# A nanobody at the surface of ribonuclease VapC

The starting design is a 113-residue nanobody that meets its target, ribonuclease VapC from Actinomycetota, with all three complementarity-determining regions (CDRs) and part of its framework. Every structure and every conclusion about binding here comes from computational prediction, not measurement.

Target sequence: MKVIDASAFIDSVSHGERGPALGLHLEDDLFAPDLLVSEVLAFLRRKLQQGKLTQAEADDLVQRFRRAPIEYLHTWPYAEQIWQWRHTMTAYDATYVALAADLGATLVTSDLRLARAAAGLVPVIAV

Starting nanobody: QVQLQESGGGLVQAGGSLRLSCAASGNTFDINVMGWYRQAPGKEREFVAAITDRGSTNYADSVKGRFTISRDNAKNTVYLQMNSLKPEDTAVYYCASIAPLYWGQGTQVTVSS

Predicted starting complex, target first:
């Protein structure tokens, strides 16, 4: 089982060839908190606004995201755990870490801040 | 606000089978995942298996192919079918949800040669 964040998803699909290491790790069953949806879409919107994606490219990435074989789990059951970690990580990071811990899964990310937050709590693959 | 109660532990001969149960009560709508952990004497508690509400499963390498986790959503109950038991499987088995937040009290499994 792998839990993925937005950075891992976007890096795996944006540059194909730059993601062989991500691609190998993403050949497992994929899981994410429902927070992932907002984070991916917000990232794509920012890239579109910055002129770093065309509208057609952004629309294609949204459809690829919708088709991705990811099992989504609700964020709200982790509210107490997220609160207990409030002094050591952001609520956003704690959501991914809590789900990975609950599943006994490995967290896959290319975000070094999330990787550091998860270190020592769950297995991490930082790419 | 979730309470977890394990049952089904006991003494079994090596190569035998045992089925553990974990009944969840209280605010069970808060449960994404239910799992099993174990703690042998003098060791840290270790992950055994987990199952999502949709039935996706994860196993520790040490138990793959021998143990099967399942759930009955109508009863809010999770099961651990343990086959081909070894003396190394001797431990207190804990049911858990929202790990490490909610734990059962544990059930002893002893595998004799």
């Amino acid at each position: 089982m792998k839990v993925i964040d937005a950075s891992a998803f976007i890096d795996s699909v944006s540059h194909g060839e730059r993601g062989p290491a991500l691609g190998l790790h993403l050949e497992d069953d994929l899981f994410a908190p429902d927070l992932l949806v907002s984070e991916v879409l917000a990232f794509l919107r920012r890239k579109l606004q910055q002129g770093k994606l065309t509208q057609a490219e952004a629309d294609d990435l949204v459809q690829r995201f919708r088709r991705a074989p990811i099992e989504y789990l609700h964020t709200w059951p982790y509210a107490e755990q997220i609160w207990q970690w409030r002094h050591t990580m952001t609520a956003y990071d704690a959501t991914y870490v809590a789900l990975a811990a609950d599943l006994g899964a490995t967290l896959v990310t290319s975000d070094l801040r999330l990787a550091r937050a998860a270190a020592g709590l769950v297995p991490v693959i930082a790419v | 606000q979730v309470q977890l109660q394990e049952s089904g532990g006991g003494l079994v001969q090596a190569g035998g089978s045992l089925r553990l149960s974990c009944a969840a009560s209280g605010n069970t709508f808060d449960i994404n995942v239910m799992g099993w952990y174990r703690q042998a004497p003098g060791k840290e508690r270790e992950f055994v298996a987990a199952i999502t509400d949709r039935g996706s499963t994860n196993y520790a390498d040490s138990v793959k192919g021998r143990f099967t986790i399942s759930r009955d959503n109508a009863k809010n109950t999770v099961y651990l079918q343990m086959n081909s038991l070894k003396p190394e499987d001797t431990a207190v088995y804990y049911c858990a949800s929202i790990a490490p937040l909610y734990w059962g009290q544990g059930t002893q499994v002893t595998v004799s040669s």

Numbering is sequential along each chain and follows no antibody scheme. CDR1 lies against target Leu73, His74 and the helix bearing Trp76 to Tyr78. CDR2 reaches target Met1, Phe31 and Glu71, while the CDR3 backbone hydrogen-bonds to target Asp102. Binder Val33, Phe47 and Ala50 gather around target Leu103. Each variant is made from, and compared with, the best design so far, called the incumbent.

## CDR3 and the target helices

The predicted effect of p.Pro100Trp, in CDR3, is a large improvement in target engagement. Proline only grazes target Gln81, whereas tryptophan packs against target Ala101 and Leu121, and neighbouring binder Ala99 gains contact with target Tyr78. The broad indole ring probably covers nonpolar surface that proline cannot reach. This variant becomes the incumbent.

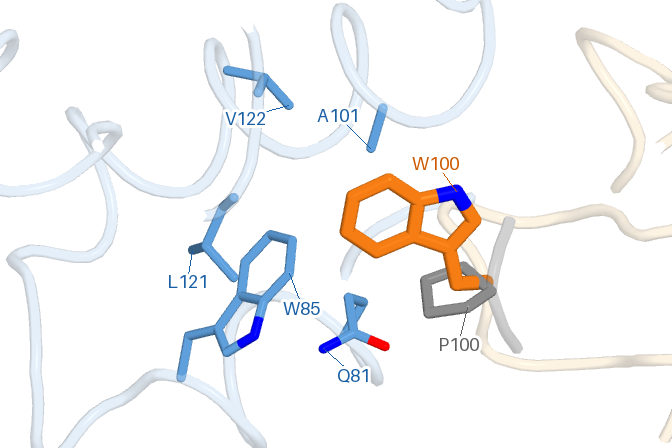
Mutation p.Pro100Trp near target Gln81, Trp85, Ala101 and Leu121, with the old side chain gray, the new one orange and target residues blue. These views use one predicted model apiece and draw its polar contacts as dashes; a bond that most other predictions lack is treated as absent in the text.

After p.Ile98His, also in CDR3, the modelled interface is plausibly more stable. In the incumbent, isoleucine contributes only a backbone hydrogen bond to target Asp102. Histidine keeps that bond and packs on target Pro77, which binder Asp30 now touches too. A flat imidazole may sit well against the proline ring. The mutation is carried forward.

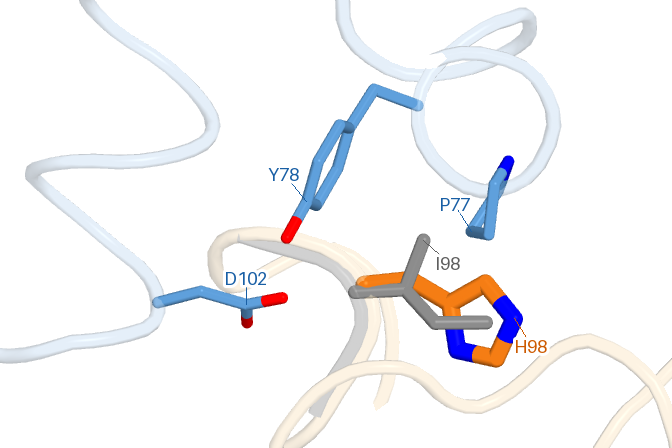
Mutation p.Ile98His beside target Pro77, Tyr78 and Asp102.

## The flanks at target Glu71 and Trp76

If p.Arg54His in CDR2 and p.Ala99Arg in CDR3 are applied together, predicted binding falls sharply. His54 still packs on target Glu71 and adds a hydrogen bond to it. Arg99 bonds to the backbone of target Ala101 but gives up alanine's packing on target Tyr78, Gln81 and Ala98. Binder Trp100 gains contacts, while CDR1 loses its hold on target Pro77 and its hydrogen bond to Tyr78. The long arginine may displace the binder, though the two mutations cannot be judged separately. Neither is kept.

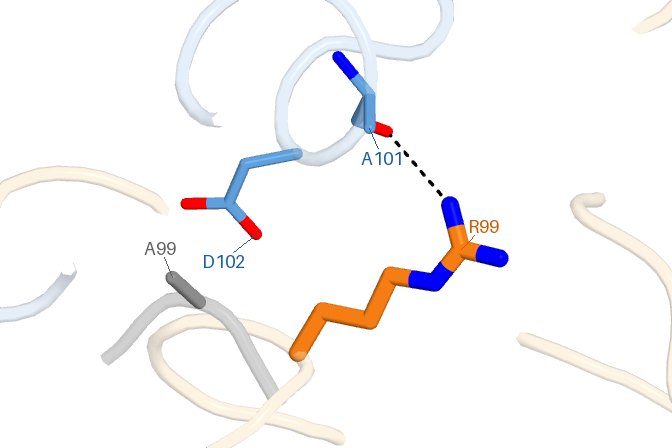
Mutation p.Ala99Arg near target Ala101 and Asp102, with the old binder laid onto the new pose.

In the predictions, p.Asp30Asn in CDR1 appears neutral. Asparagine packs on target Trp76 as aspartate does, but no longer touches Pro77. The negative charge seems to matter little here, and the incumbent stands.

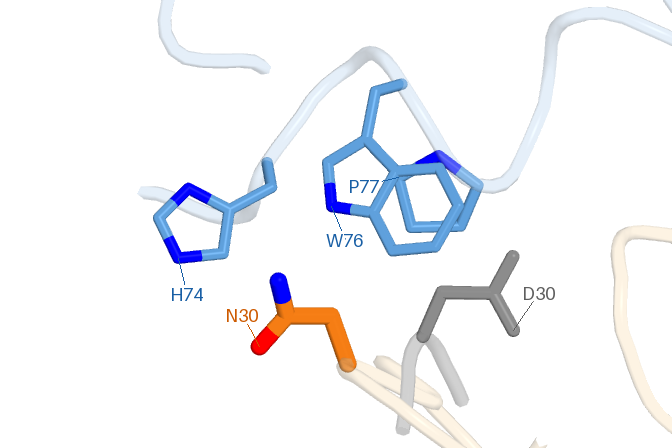
Mutation p.Asp30Asn beside target His74, Trp76 and Pro77.

Together, p.Ser56Arg in CDR2 and p.Leu101Ile in CDR3 improve predicted engagement. Serine packs on target Phe31 and hydrogen-bonds to Glu71. Arginine keeps the packing and forms salt bridges with target Asp29 and Glu71, a natural match of a long cation to an acidic patch. Ile101 extends leucine's contact with target Glu80 to Gln81 and Gln84. Binder Ala99 gains packing on target Asp102, while binder Thr52 lets go of target Glu71 and Leu73, and binder Asp30 of target Pro77. Either mutation could account for the gain, and both enter the incumbent.

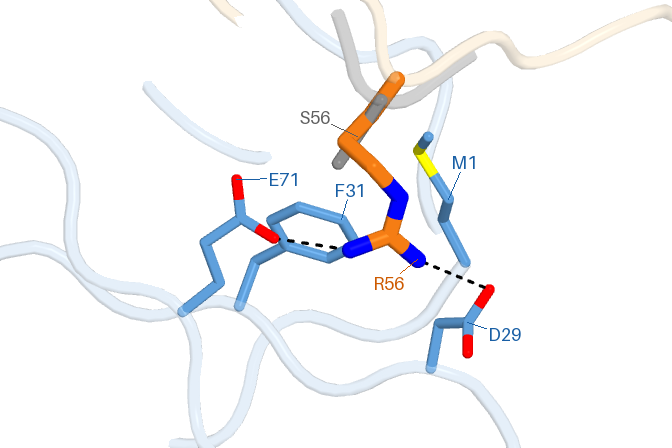
Mutation p.Ser56Arg among target Met1, Asp29, Phe31 and Glu71.

## The surface around target Met1, Asp102 and Leu103

With p.Thr57Ile in CDR2, the modelled interface is about as stable as before. Both side chains merely brush target Met1, although binder Arg56 adds packing on target Glu71. The extra hydrophobicity apparently finds little to cover, and threonine stays.

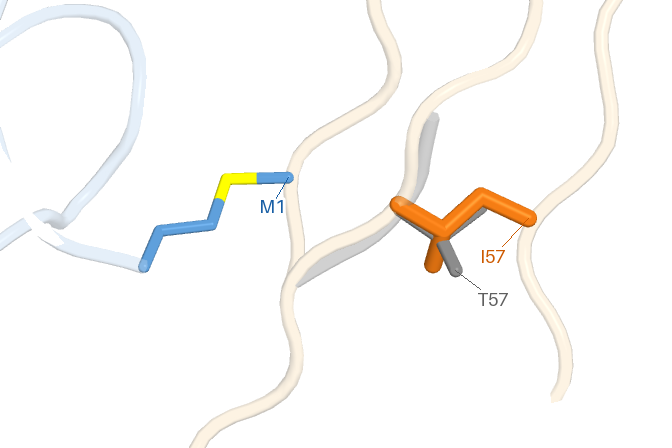
Mutation p.Thr57Ile near target Met1.

If p.Asn58Tyr is applied to CDR2, binding is expected to drop steeply. Asparagine packs on target Met1 and hydrogen-bonds to the backbone of target Leu103 and Gly104. The tyrosine variant cannot be placed reliably, so its contacts are unknown. An aromatic ring presumably cannot reproduce the compact amide's bonding geometry. The variant is set aside.

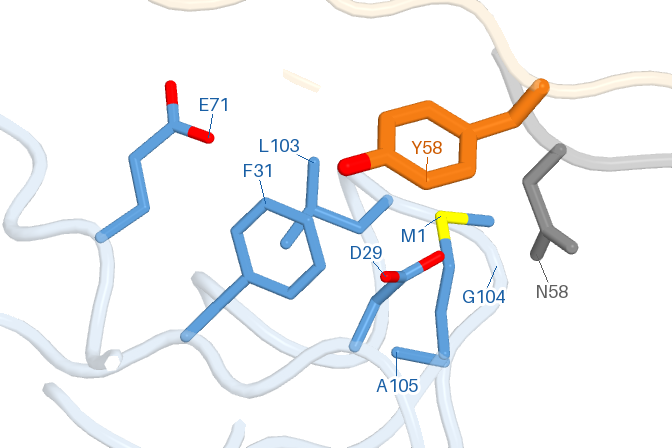
Mutation p.Asn58Tyr near target Met1, Leu103, Gly104 and Ala105.

In CDR2, p.Ala50Leu appears to compromise predicted binding severely. The alanine methyl rests on target Leu103, and with leucine no dependable arrangement of the complex emerges. There may be too little room for a larger side chain, even a nonpolar one. Alanine remains.

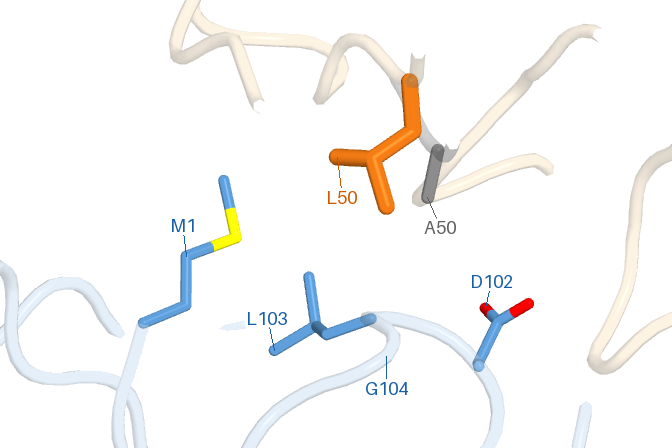
Mutation p.Ala50Leu near target Asp102, Leu103 and Gly104.

The computed effect of p.Ala99His, in CDR3, is a large reduction in engagement. Alanine nestles among target Tyr78, Gln81, Ala98 and Asp102, with backbone hydrogen bonds to Gln81 and Asp102. Of these partners histidine keeps only Asp102, adding target Ala101, and binder Asn32 loses its packing on target Tyr78. Together with the earlier arginine variant, this suggests a recess sized for a small residue. The incumbent is unchanged.

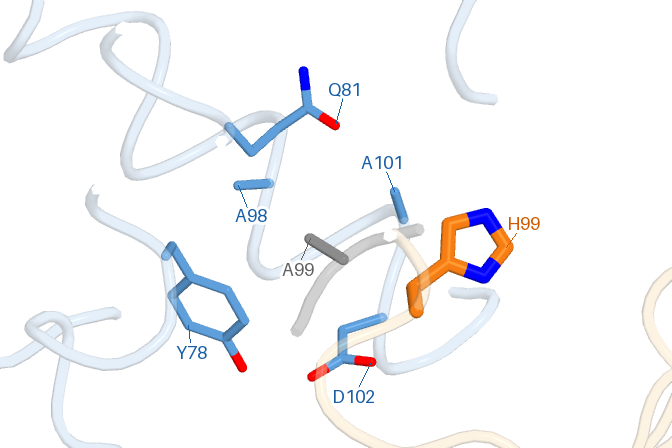
Mutation p.Ala99His among target Tyr78, Gln81, Ala98, Ala101 and Asp102.

After p.Thr52Phe in CDR2, the modelled interface is much less stable. Threonine hardly reaches target Leu103, whereas phenylalanine packs on target Met1, Phe31 and Leu103, and binder Arg56 also meets Met1. However, binder Val33, Phe47 and Ala50 all lose contact with Leu103. The ring seems to make its own contacts by prising an existing cluster off the target, and it is not kept.

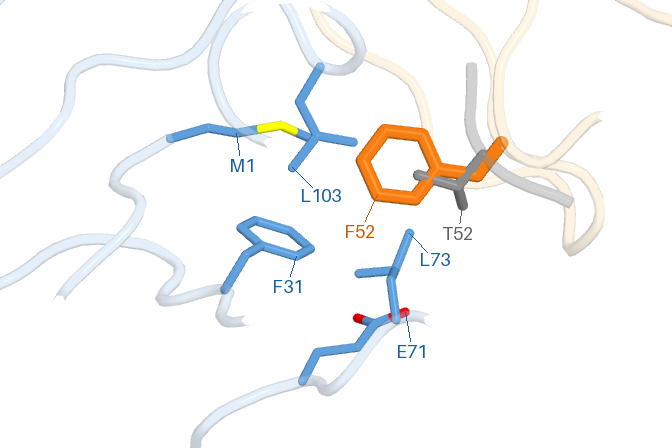
Mutation p.Thr52Phe among target Met1, Phe31, Glu71, Leu73 and Leu103.

If p.Ser97Ala is applied at the base of CDR3, predicted binding stays flat. Either residue lies just at the edge of target Asp102. Binder His98 gains a hydrogen bond to the backbone of target Pro77, while binder Asn32 loses packing on target Tyr78. The hydroxyl seems dispensable, but with no clear gain the incumbent stands.

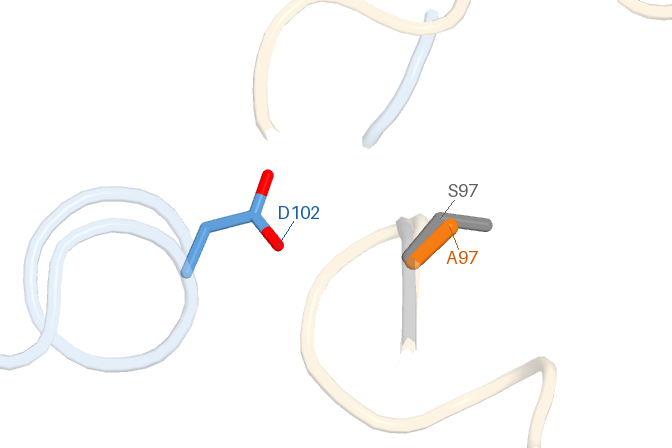
Mutation p.Ser97Ala near target Asp102.

Back in CDR2, p.Ala50Arg appears to weaken predicted binding greatly. In place of alanine's close contact with target Leu103, the model offers no trustworthy complex. Since leucine and arginine differ in chemistry yet fare alike, size is the likely common cause. Alanine again remains.

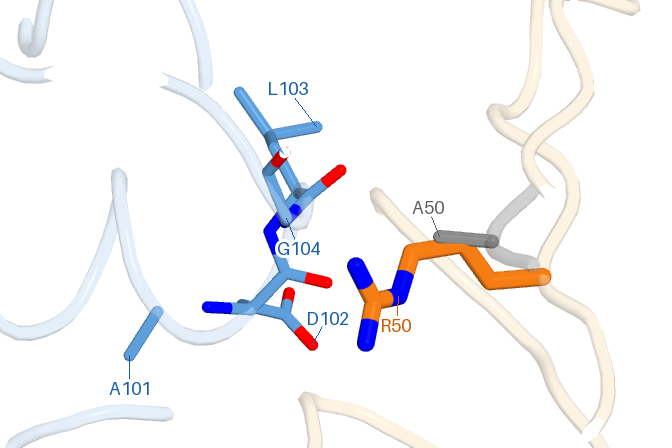
Mutation p.Ala50Arg near target Ala101, Asp102, Leu103 and Gly104.

## Contacts across the three loops

Combining p.Arg56Tyr in CDR2 with p.Trp100Gly in CDR3 reduces predicted engagement. Tyrosine packs on target Phe31 and Glu71 but cannot form arginine's salt bridges. Glycine only skims target Gln81, abandoning the packing that tryptophan makes in the incumbent on target Trp85 and Ala101. Both losses plausibly contribute, in unknown proportion, and neither mutation is kept.

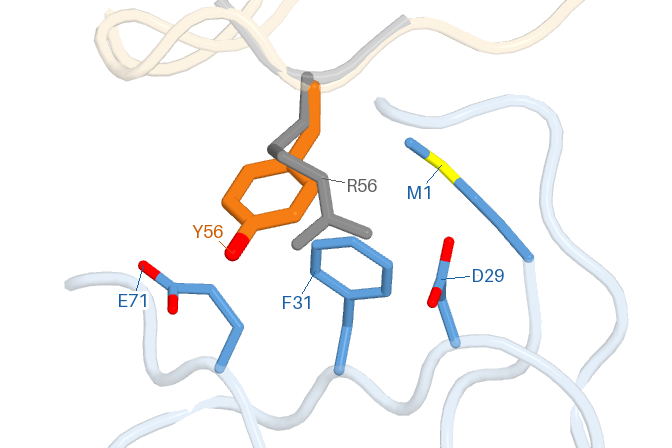
Mutation p.Arg56Tyr among target Met1, Asp29, Phe31 and Glu71.

After p.Asn58Thr in CDR2, the modelled interface is far less stable. Threonine retains the packing on target Met1 and the hydrogen bond to the Leu103 backbone, but loses the bond to Gly104. With both a larger and a smaller replacement faring poorly, the reach and bonding pattern of the amide seem to be what matters. Asparagine stays.

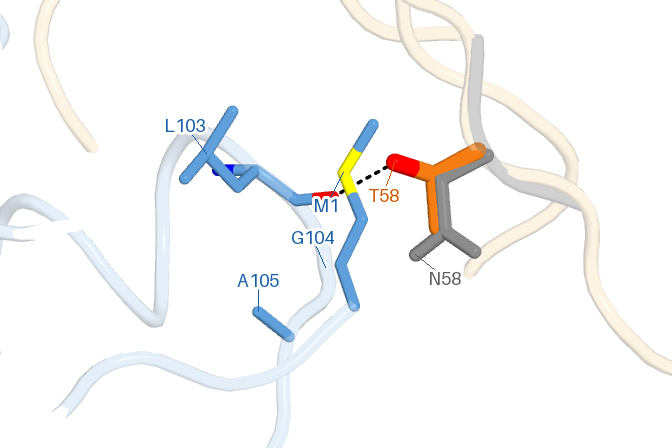
Mutation p.Asn58Thr beside target Met1, Leu103, Gly104 and Ala105.

If p.Asn32Val and p.Val33Gln are applied to CDR1, expected binding declines sharply. Asn32 packs on target Leu73, Pro77 and Tyr78 and hydrogen-bonds to Tyr78 and the His74 backbone, while Val33 packs on target Asp102 and Leu103. The variant's placement is too uncertain to read contacts from. Valine cannot make side-chain hydrogen bonds, and glutamine brings a polar group to a packing site, so either could be responsible. The pair is discarded.

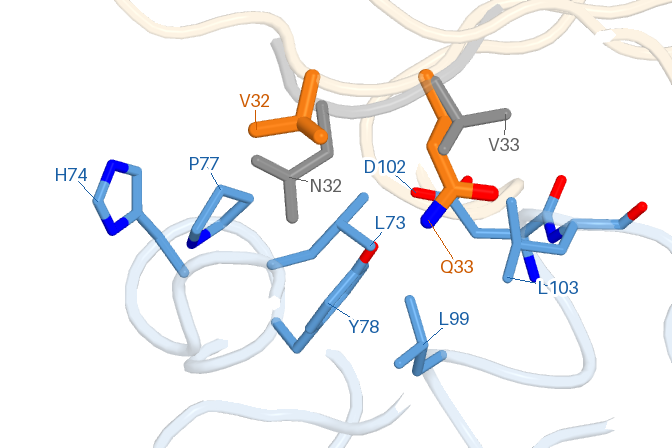
Mutations p.Asn32Val and p.Val33Gln near target Leu73, His74, Pro77, Tyr78, Asp102 and Leu103, with the variant laid onto the earlier design's pose.

The pairing of p.Arg54Lys in CDR2 with p.His98Leu in CDR3 appears to compromise predicted binding. Lysine keeps the positive charge, yet scarcely reaches target Glu71, where arginine packs and forms a salt bridge. Leucine touches target Pro77 as histidine does, but binder Asn32 loses its hold on target Tyr78, and binder Ala99 its packing on target Asp102. The loss could arise at either site, and the incumbent stands.

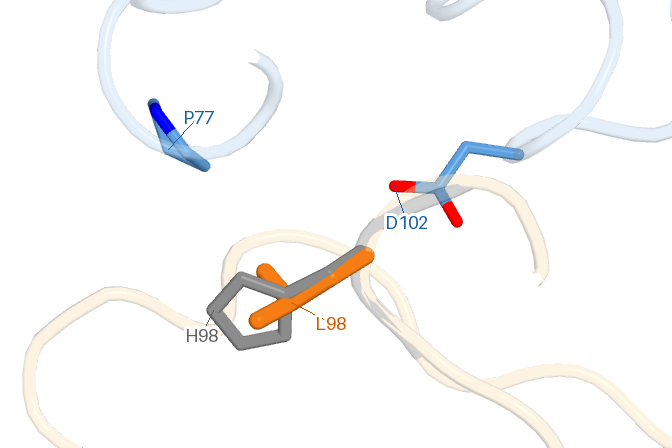
Mutation p.His98Leu beside target Pro77 and Asp102.

## The interface as a whole

The best design carries p.Ser56Arg, p.Ile98His, p.Pro100Trp and p.Leu101Ile. Its interface is modelled with confidence, and its predicted binding is much better than that of the starting nanobody.

Final sequence: QVQLQESGGGLVQAGGSLRLSCAASGNTFDINVMGWYRQAPGKEREFVAAITDRGRTNYADSVKGRFTISRDNAKNTVYLQMNSLKPEDTAVYYCASHAWIYWGQGTQVTVSS

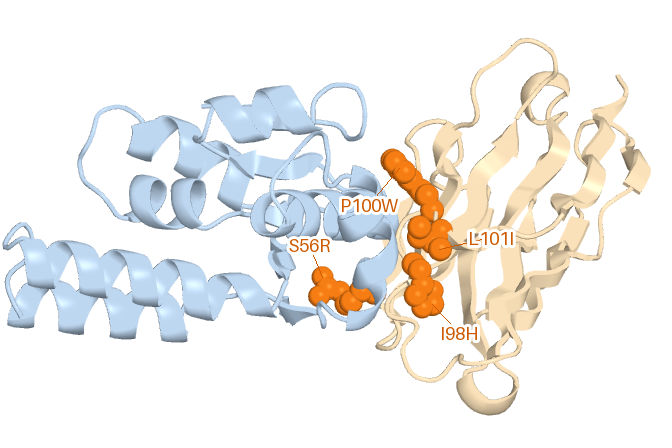
The whole final complex, with the target pale blue, the binder pale orange and side chains that differ from the start as orange spheres.

The predictions favor a CDR3 with a large aromatic residue at 100 against target Trp85 and Ala101, histidine at 98 against target Pro77, and a small alanine at 99 whose backbone bonds to target Gln81 and Asp102. They also favor arginines at binder 54 and 56 facing the target's acidic Asp29 and Glu71 patch, and isoleucine at binder 101 along the Glu80 helix, though these are tested only in pairs of mutations.

Binder Asn58 is best left bonding to the backbone of target Leu103 and Gly104, and Asn32 to target His74 and Tyr78, with Val33, Phe47 and Ala50 packed around Leu103. Binder positions 30, 57 and 97 tolerate the modest changes tried. What the predictions most clearly disfavor is added bulk at binder 50, 52 or 99, and replacement of the amide at 58.